The target is a DUF5615 family PIN-like protein from Cyclobacteriaceae. Its binding site combines a loop, the helix leading into it and a helical stretch nearer the C-terminus. The binder is a 113-residue nanobody, numbered sequentially along its chain. All structures and outcomes here are computed predictions, unverified by experiment.

Target sequence: MKILIDENLSWRIKKYFVNTIDEIKHVSDVKLLNSPDQDIWNWAKNHKYDILTKDTDFYFLSSFYGCPPKIIRLNVGNLSTNLIVEKIFINFDTIESFLNQKDDCYLDIF

Starting nanobody, the initial running best: EVQLVESGGGVVQPGGSLRLSCVASRIRSTHLSRAWYRQTPGNQRDWLATIEGPDLEIYADSVKGRFTVSRDNAKNTVYLQMNSLRPEDTALYYCRDFKRSYWGQGTLVTVSS

Modelled complex:
Amino acid sequence: MKILIDENLSWRIKKYFVNTIDEIKHVSDVKLLNSPDQDIWNWAKNHKYDILTKDTDFYFLSSFYGCPPKIIRLNVGNLSTNLIVEKIFINFDTIESFLNQKDDCYLDIF
Amino acid sequence: EVQLVESGGGVVQPGGSLRLSCVASRIRSTHLSRAWYRQTPGNQRDWLATIEGPDLEIYADSVKGRFTVSRDNAKNTVYLQMNSLRPEDTALYYCRDFKRSYWGQGTLVTVSS
Repeated sequence: MKILIDENLSWRIKKYFVNTIDEIKHVSDVKLLNSPDQDIWNWAKNHKYDILTKDTDFYFLSSFYGCPPKIIRLNVGNLSTNLIVEKIFINFDTIESFLNQKDDCYLDIF
Repeated sequence: EVQLVESGGGVVQPGGSLRLSCVASRIRSTHLSRAWYRQTPGNQRDWLATIEGPDLEIYADSVKGRFTVSRDNAKNTVYLQMNSLRPEDTALYYCRDFKRSYWGQGTLVTVSS
């Protein structure tokens, strides 16, 4: 499980998953902060990361190009870091299953 | 190969306390993210708490302030201290290791008067 966190989620969530997720990076870790969504998409594809985001912008890239990368969207408002982390742990089995199957490219988590 | 064994469940009155234990074999405790979940019949498992590394803790809002997760590296054990128990805390409680996607067998907690 290799996850790239988009800029609309805090880099501070990484510390809660160091031993849970094999590799977790934020766009700021790889010099993609403020980059166009296409550049983030291409980086994730080339490095075999899947994208975690709150943004709908990757929906259209996913619909048009398919996967890889897979897109996990947290369909939530402005939640605190703790509540974002809680949402991920609650849905961890769903996320893991989604990332391991080959048919679906986009997961919306409410 | 890896076994997680939960224990410490039982019957307790509302307002009571229990301490659950999760013992792992063959895994160094300092490496591990360990989480507690619970399940009622017919429902998905609900996440309660995670301890990441030696002492980074995070809790579901539903148990924050009542439940405390902790770790004893010498015993390769993670604990869940449950205080101010309520009837809605009645469930089968599970420990989880995310690296190997292991679950324990669960320990039953019943809160009833």

Relative to the running best, is a variant with S33Q and E52Y a tighter or looser binder in the model?

Prediction: Much looser. Binder Ser33 in CDR1 hydrogen-bonds to target Thr20, while binder Glu52 in CDR2 hydrogen-bonds to target Asn19. With both enlarged, the nanobody cannot be placed reliably. Crowding at the target loop is plausible, but either substitution could be responsible.

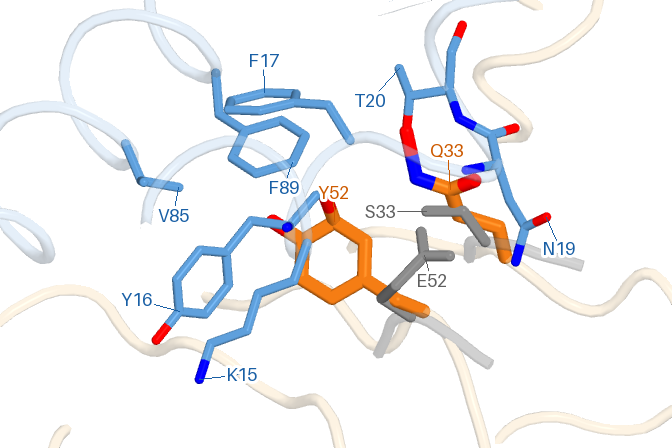
E52Y and S33Q near target Tyr16, Asn19 and Thr20, with old side chains gray, new ones orange and target residues blue. Here and below, any dashes link polar atoms that lie close in one sampled model; the description keeps to bonds found in a majority of the models.

What impact does I58V have on predicted binding strength?

Prediction: Essentially none. Binder Ile58 in CDR2 rests against target Tyr16, Asn82 and Val85. Valine keeps Tyr16 and Val85 and trades Asn82 for Phe89. This largely hydrophobic patch seems to accept either branched side chain, and the running best keeps isoleucine.

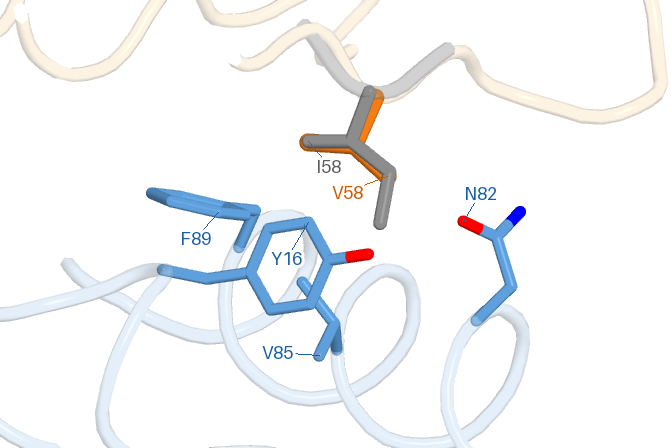
I58V with target Tyr16, Asn82, Val85 and Phe89.

Should we expect R96P to leave binding intact or change it?

Prediction: Change it, greatly for the worse. Binder Arg96 in CDR3 forms salt bridges with target Asp93 and Glu96, and the proline variant has no dependable binding position. Proline removes the positive charge and constrains the backbone, either of which may matter.

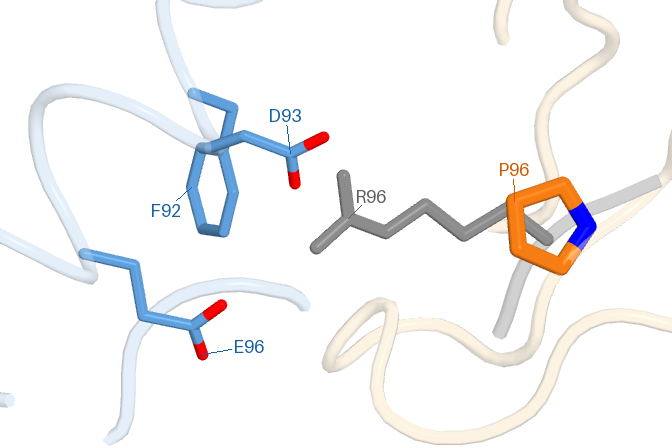
R96P laid onto the earlier design's pose, with target Phe92, Asp93 and Glu96.

Which is predicted to bind more strongly, the running best or a variant with E57G and F98W?

Prediction: The running best. In CDR2, binder Glu57 only grazes target Tyr16, and glycine makes no lasting contact. In CDR3, tryptophan meets the same target residues as Phe98: Thr20, Phe89 and Phe92. Binder Lys64 gains a salt bridge to target Glu86, but binder Tyr37 and Ser101 lose their hydrogen bonds. The larger ring may shift the fit, though the glycine could also contribute.

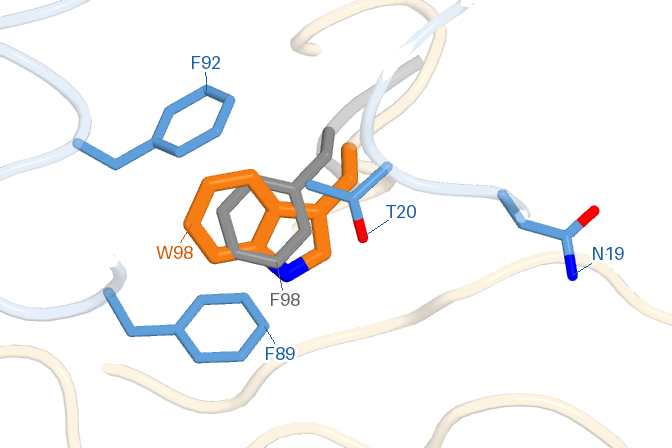
F98W with target Thr20, Phe89 and Phe92.

Do T50W, R96N and K99W together make the modelled binding tighter or looser?

Prediction: Far looser. Binder Thr50 in CDR2 lies against target Phe89, and binder Lys99 in CDR3 against target Asn19. The variant puts bulky rings at both positions and removes the charge behind Arg96's salt bridges. No convincing complex emerges, and the three effects cannot be separated.

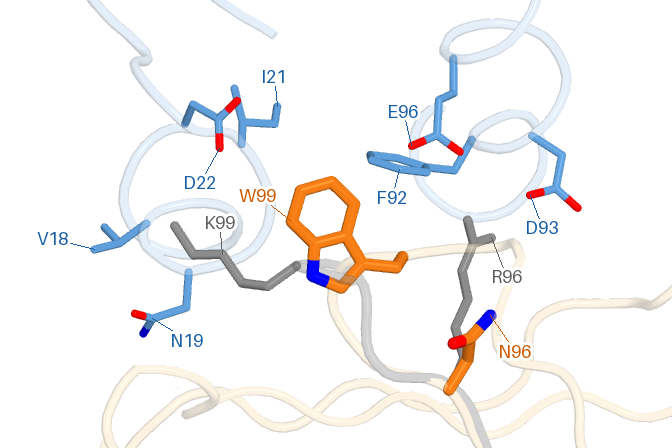
K99W and R96N laid onto the earlier design's pose, with target Asn19, Asp22, Asp93 and Glu96.

How do L56P and S101T affect computed binding strength?

Prediction: It falls sharply. Binder Leu56 in CDR2 covers target Lys15 and Tyr16, and binder Ser101 in CDR3 hydrogen-bonds to target Glu96. The variant's placement is uncertain. Proline may distort CDR2, or threonine's extra methyl group may hinder the hydrogen bond.

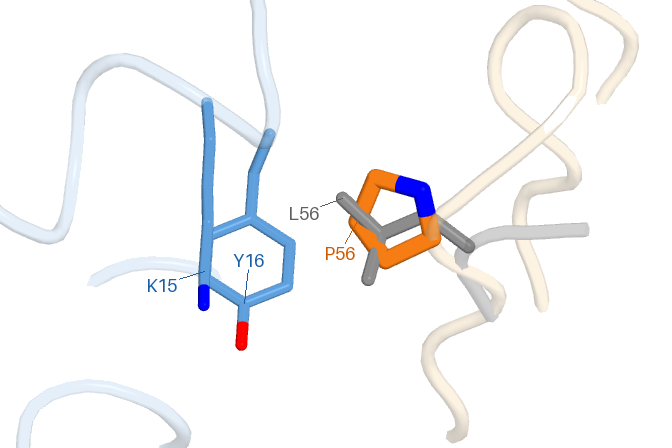
L56P with target Lys15 and Tyr16.

Is binding expected to stay the same with S33G and K99A?

Prediction: No, it becomes much worse. Binder Ser33 and Lys99 both touch target Asn19, and the serine hydroxyl bonds to target Thr20. Trimming both leaves the model without a reliable arrangement, suggesting that the target loop needs support from at least one of them.

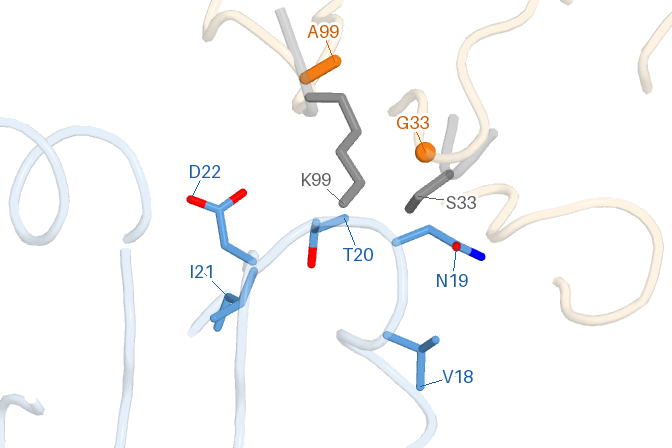
S33G and K99A with the target loop from Val18 to Asp22.

How does a variant with G53Y, L56V and I58T rank against the running best in predicted binding?

Prediction: The running best is far stronger. All three substitutions lie in CDR2. Tyrosine adds bulk where binder Gly53 skims target Asn19, valine shortens the side chain over target Lys15 and Tyr16, and threonine brings a hydroxyl to the patch around target Val85. The variant does not dock convincingly, and any of these could be the cause.

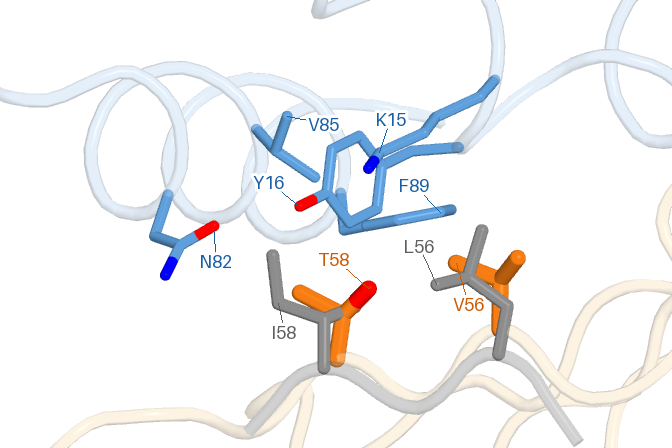
I58T and L56V with target Lys15, Tyr16, Asn82 and Val85.

Is the variant with H31D and F98L predicted to be a tighter or looser binder?

Prediction: Tighter, and it becomes the running best. In CDR1, Asp31 gives up histidine's faint contact with target Asn19. Binder Leu98 retains target Thr20, Phe89 and Phe92. Binder Ile58 now reaches target Glu86 and binder Lys99 reaches Thr20, although binder Tyr37 and Asp61 lose hydrogen bonds. Leucine may settle more easily against the aromatic rings, but its effect is not isolated.

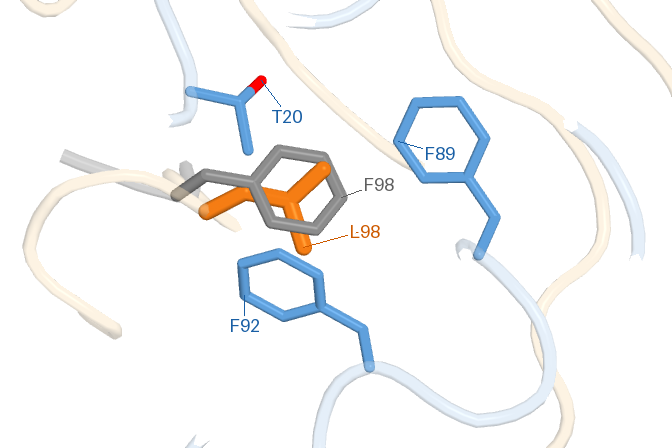
F98L with target Thr20, Phe89 and Phe92.

What do S33F, I58F and S101T do to predicted binding strength?

Prediction: It drops steeply. One new ring replaces the binder hydroxyl bonded to target Thr20, and another replaces the isoleucine fitted against target Asn82, Val85, Glu86 and Phe89. Threonine alters the binder's contact point for target Glu96. No trustworthy complex results, perhaps because of crowding, though the threonine may share the blame.

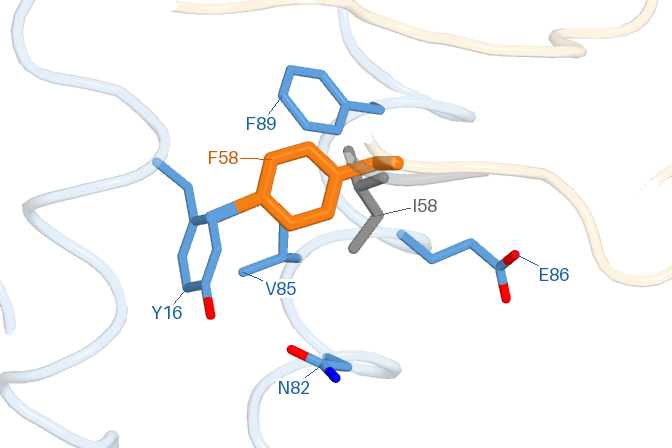
I58F with target Asn82, Val85, Glu86 and Phe89.

Should R96L be expected to preserve binding or alter it?

Prediction: Alter it, much for the worse. The salt bridges to target Asp93 and Glu96 vanish, and leucine finds no stable partner. Hydrogen bonds gained by binder Asp31 and Tyr37 do not compensate. Since proline also fares badly here, the likely common cause is losing a long, positive side chain opposite two acids.

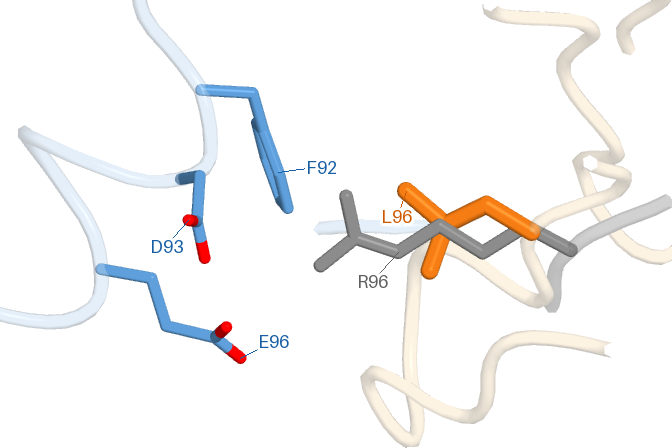
R96L with target Phe92, Asp93 and Glu96.

Which binds more strongly in the model, the running best or a variant with L32M and L56I?

Prediction: The variant, so both substitutions carry forward. In CDR1, Met32 touches target Asn19 more lightly than leucine does, while binder Ile56 still covers target Lys15 and Tyr16. Binder Ser33 gains packing against target Thr20 and binder Glu52 against target Phe17, but binder Ile58 loses target Asn82 and Glu86. These mixed shifts do not clearly explain the gain.

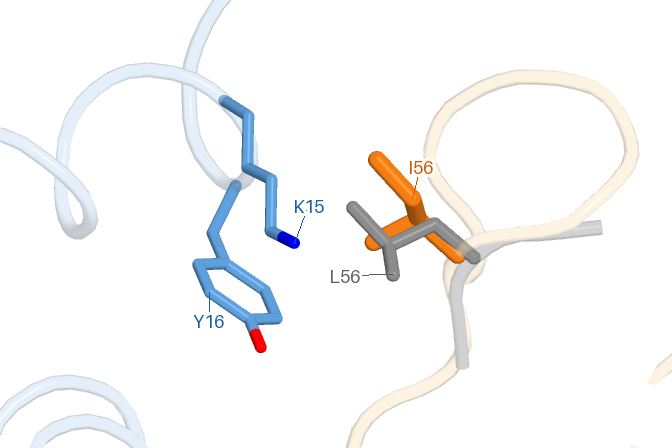
L56I with target Lys15 and Tyr16.

Does E52N give tighter or looser predicted binding?

Prediction: Tighter, making this the new running best. Binder Glu52 contacts target Tyr16 and Phe17 and hydrogen-bonds to Asn19 and Thr20. Asparagine instead bonds to the backbone of target Lys15, while binder Pro54 reaches target Val18 and binder Ile58 regains target Glu86. A shorter, neutral amide probably suits this spot because it can donate a hydrogen bond to the backbone without placing a charge in the interface.

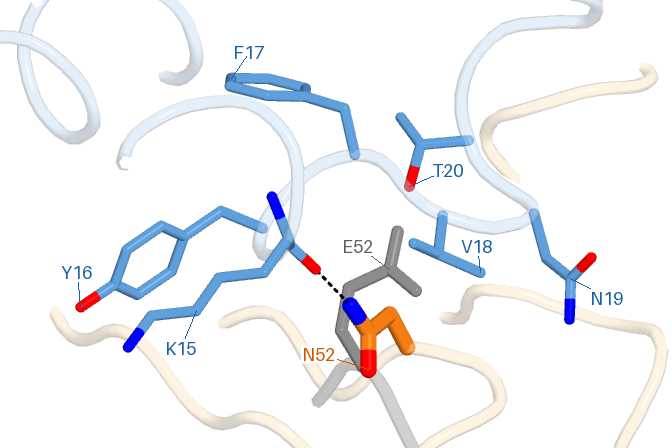
E52N with target residues Lys15 through Thr20.

What is the impact of S33Q alone on modelled binding strength?

Prediction: A large decrease. Binder Gln33 still touches target Asn19 but loses serine's packing and hydrogen bond with target Thr20. Binder Asn52 also loses its bond to target Lys15, and binder Pro54 leaves target Val18. The longer side chain apparently disturbs the neighboring fit. A need for a small hydroxyl here would also fit the variants containing Gly33 or Phe33.

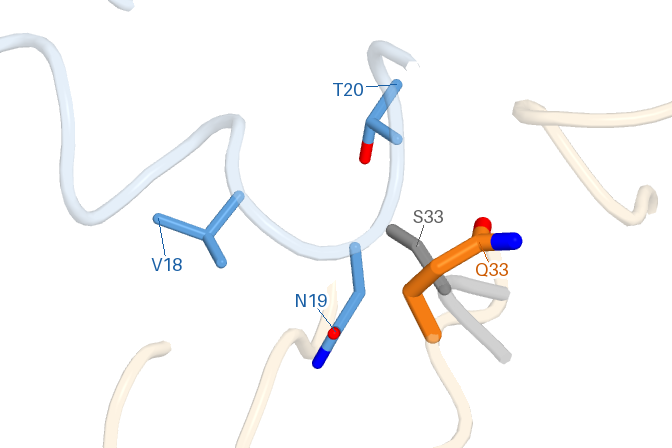
S33Q with target Val18, Asn19 and Thr20.

Should we expect T30E, P54D and E57T to leave binding as it is?

Prediction: No, they improve it, and all three are kept. In CDR1, Glu30 loses the backbone hydrogen bond that threonine makes to target Asn19. In CDR2, Asp54 keeps proline's contact with target Val18, and Thr57 remains marginal at target Tyr16. Binder Ser33 and Lys99 gain backbone-to-backbone hydrogen bonds with target Asn19 and Thr20, respectively. Better main-chain pairing may explain the gain, but no single substitution can be credited.

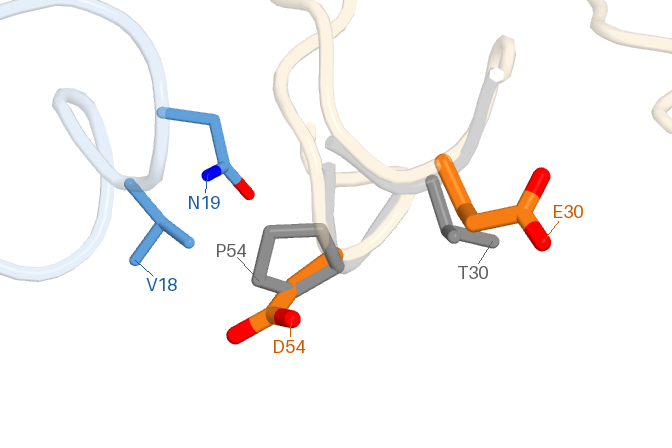
P54D and T30E with target Val18 and Asn19.

Between G53R and the running best, which has the stronger predicted binding?

Prediction: The running best. The backbone of binder Gly53 hydrogen-bonds to that of target Val18, whereas arginine leans against Val18 and Asn19. Binder Asp31 and Ser33 gain other hydrogen bonds, but the main-chain pairings of Ser33 and Lys99 disappear. Having no side chain probably lets position 53 approach the loop closely, which is also consistent with the variant containing G53Y.

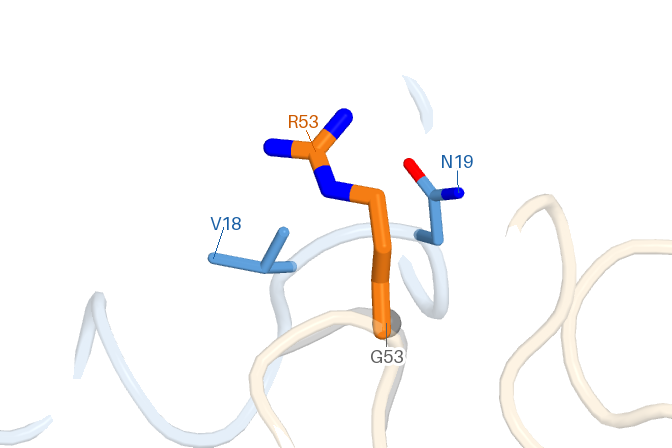
G53R with target Val18 and Asn19.

With D31G and Y59F, is the modelled binder tighter or looser?

Prediction: Neither, so the running best stands. Binder Gly31 gains a backbone hydrogen bond to target Asn19, while Phe59 in CDR2, like tyrosine, only brushes target Glu86. Binder Met32 gains contact with Asn19, Lys99 loses it, and Asn52 loses target Val18. The two altered side chains seem peripheral, or their effects cancel.

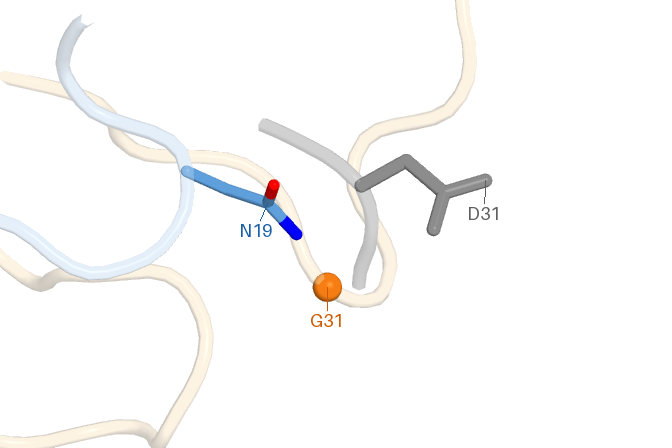
D31G with target Asn19.

What effect do K99H and S101R have on predicted binding strength?

Prediction: It decreases. Binder Lys99 runs along target Asn19 through Asp22. Histidine hydrogen-bonds to Asp22 but loses Ile21 and the backbone pairing with Thr20. Binder Arg101 replaces serine's hydrogen bond to target Glu96 with a salt bridge, while binder Ser33 loses its main-chain pairing and Arg96 loses contact with target Phe92. The new interactions apparently do not repay these losses, and either substitution may be responsible.

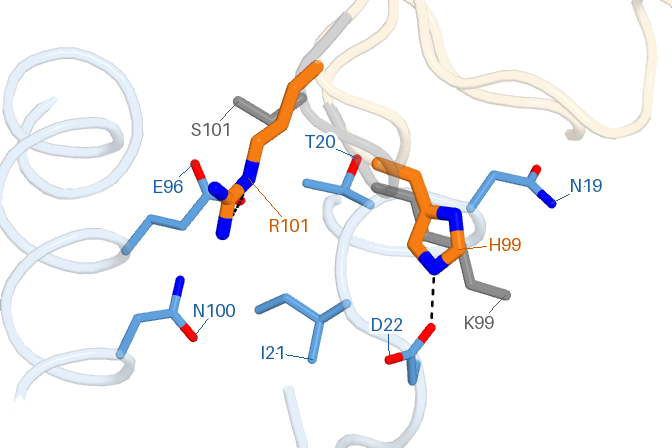
K99H and S101R with target Asn19, Thr20, Ile21, Asp22 and Glu96.

The best design overall carries T30E, H31D, L32M, E52N, P54D, L56I, E57T and F98L. It is predicted to bind far better than the starting nanobody, and its interface is modelled with confidence.

Final sequence: EVQLVESGGGVVQPGGSLRLSCVASRIRSEDMSRAWYRQTPGNQRDWLATINGDDITIYADSVKGRFTVSRDNAKNTVYLQMNSLRPEDTALYYCRDLKRSYWGQGTLVTVSS

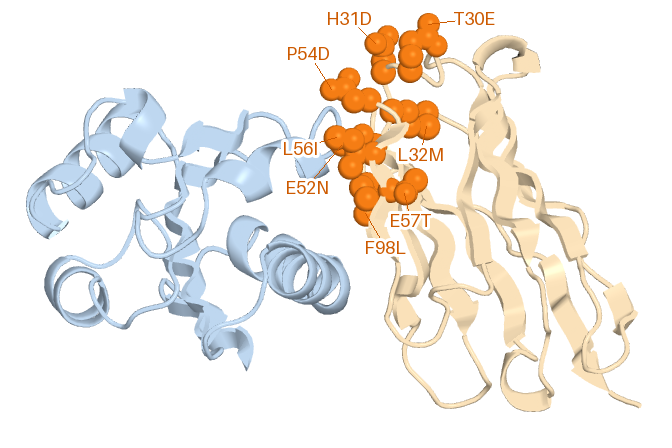
The whole final complex, with the target pale blue, the binder pale orange and side chains that differ from the start as orange spheres.

Against this target, the predictions favor a close fit along the loop from Val18 to Asp22. Binder Ser33, Gly53 and Lys99 pair their backbones with it, and the serine hydroxyl bonds to target Thr20. Beside them, a short, neutral asparagine at binder position 52 bonds to the backbone of target Lys15 and Tyr16.

On the helices, the predictions favor moderately sized hydrophobic side chains: binder Ile56 over target Lys15 and Tyr16, Ile58 near target Val85 (where valine does about as well in the starting design), and Leu98 against target Phe89 and Phe92. Binder Trp47 and Thr50 complete the packing around Phe89. The target's acids are met by binder Arg96 at Asp93 and Glu96, Ser101 at Glu96, and framework Lys64 at Glu86.

The clearest things to avoid, according to the predictions, are removing the positive charge at binder position 96 and enlarging positions 33 or 53. Variants with new aromatic rings at 50, 52, 58, 98 or 99, proline at 56, or replacements for Ser101 also fare worse, although each carries other substitutions that could account for the loss.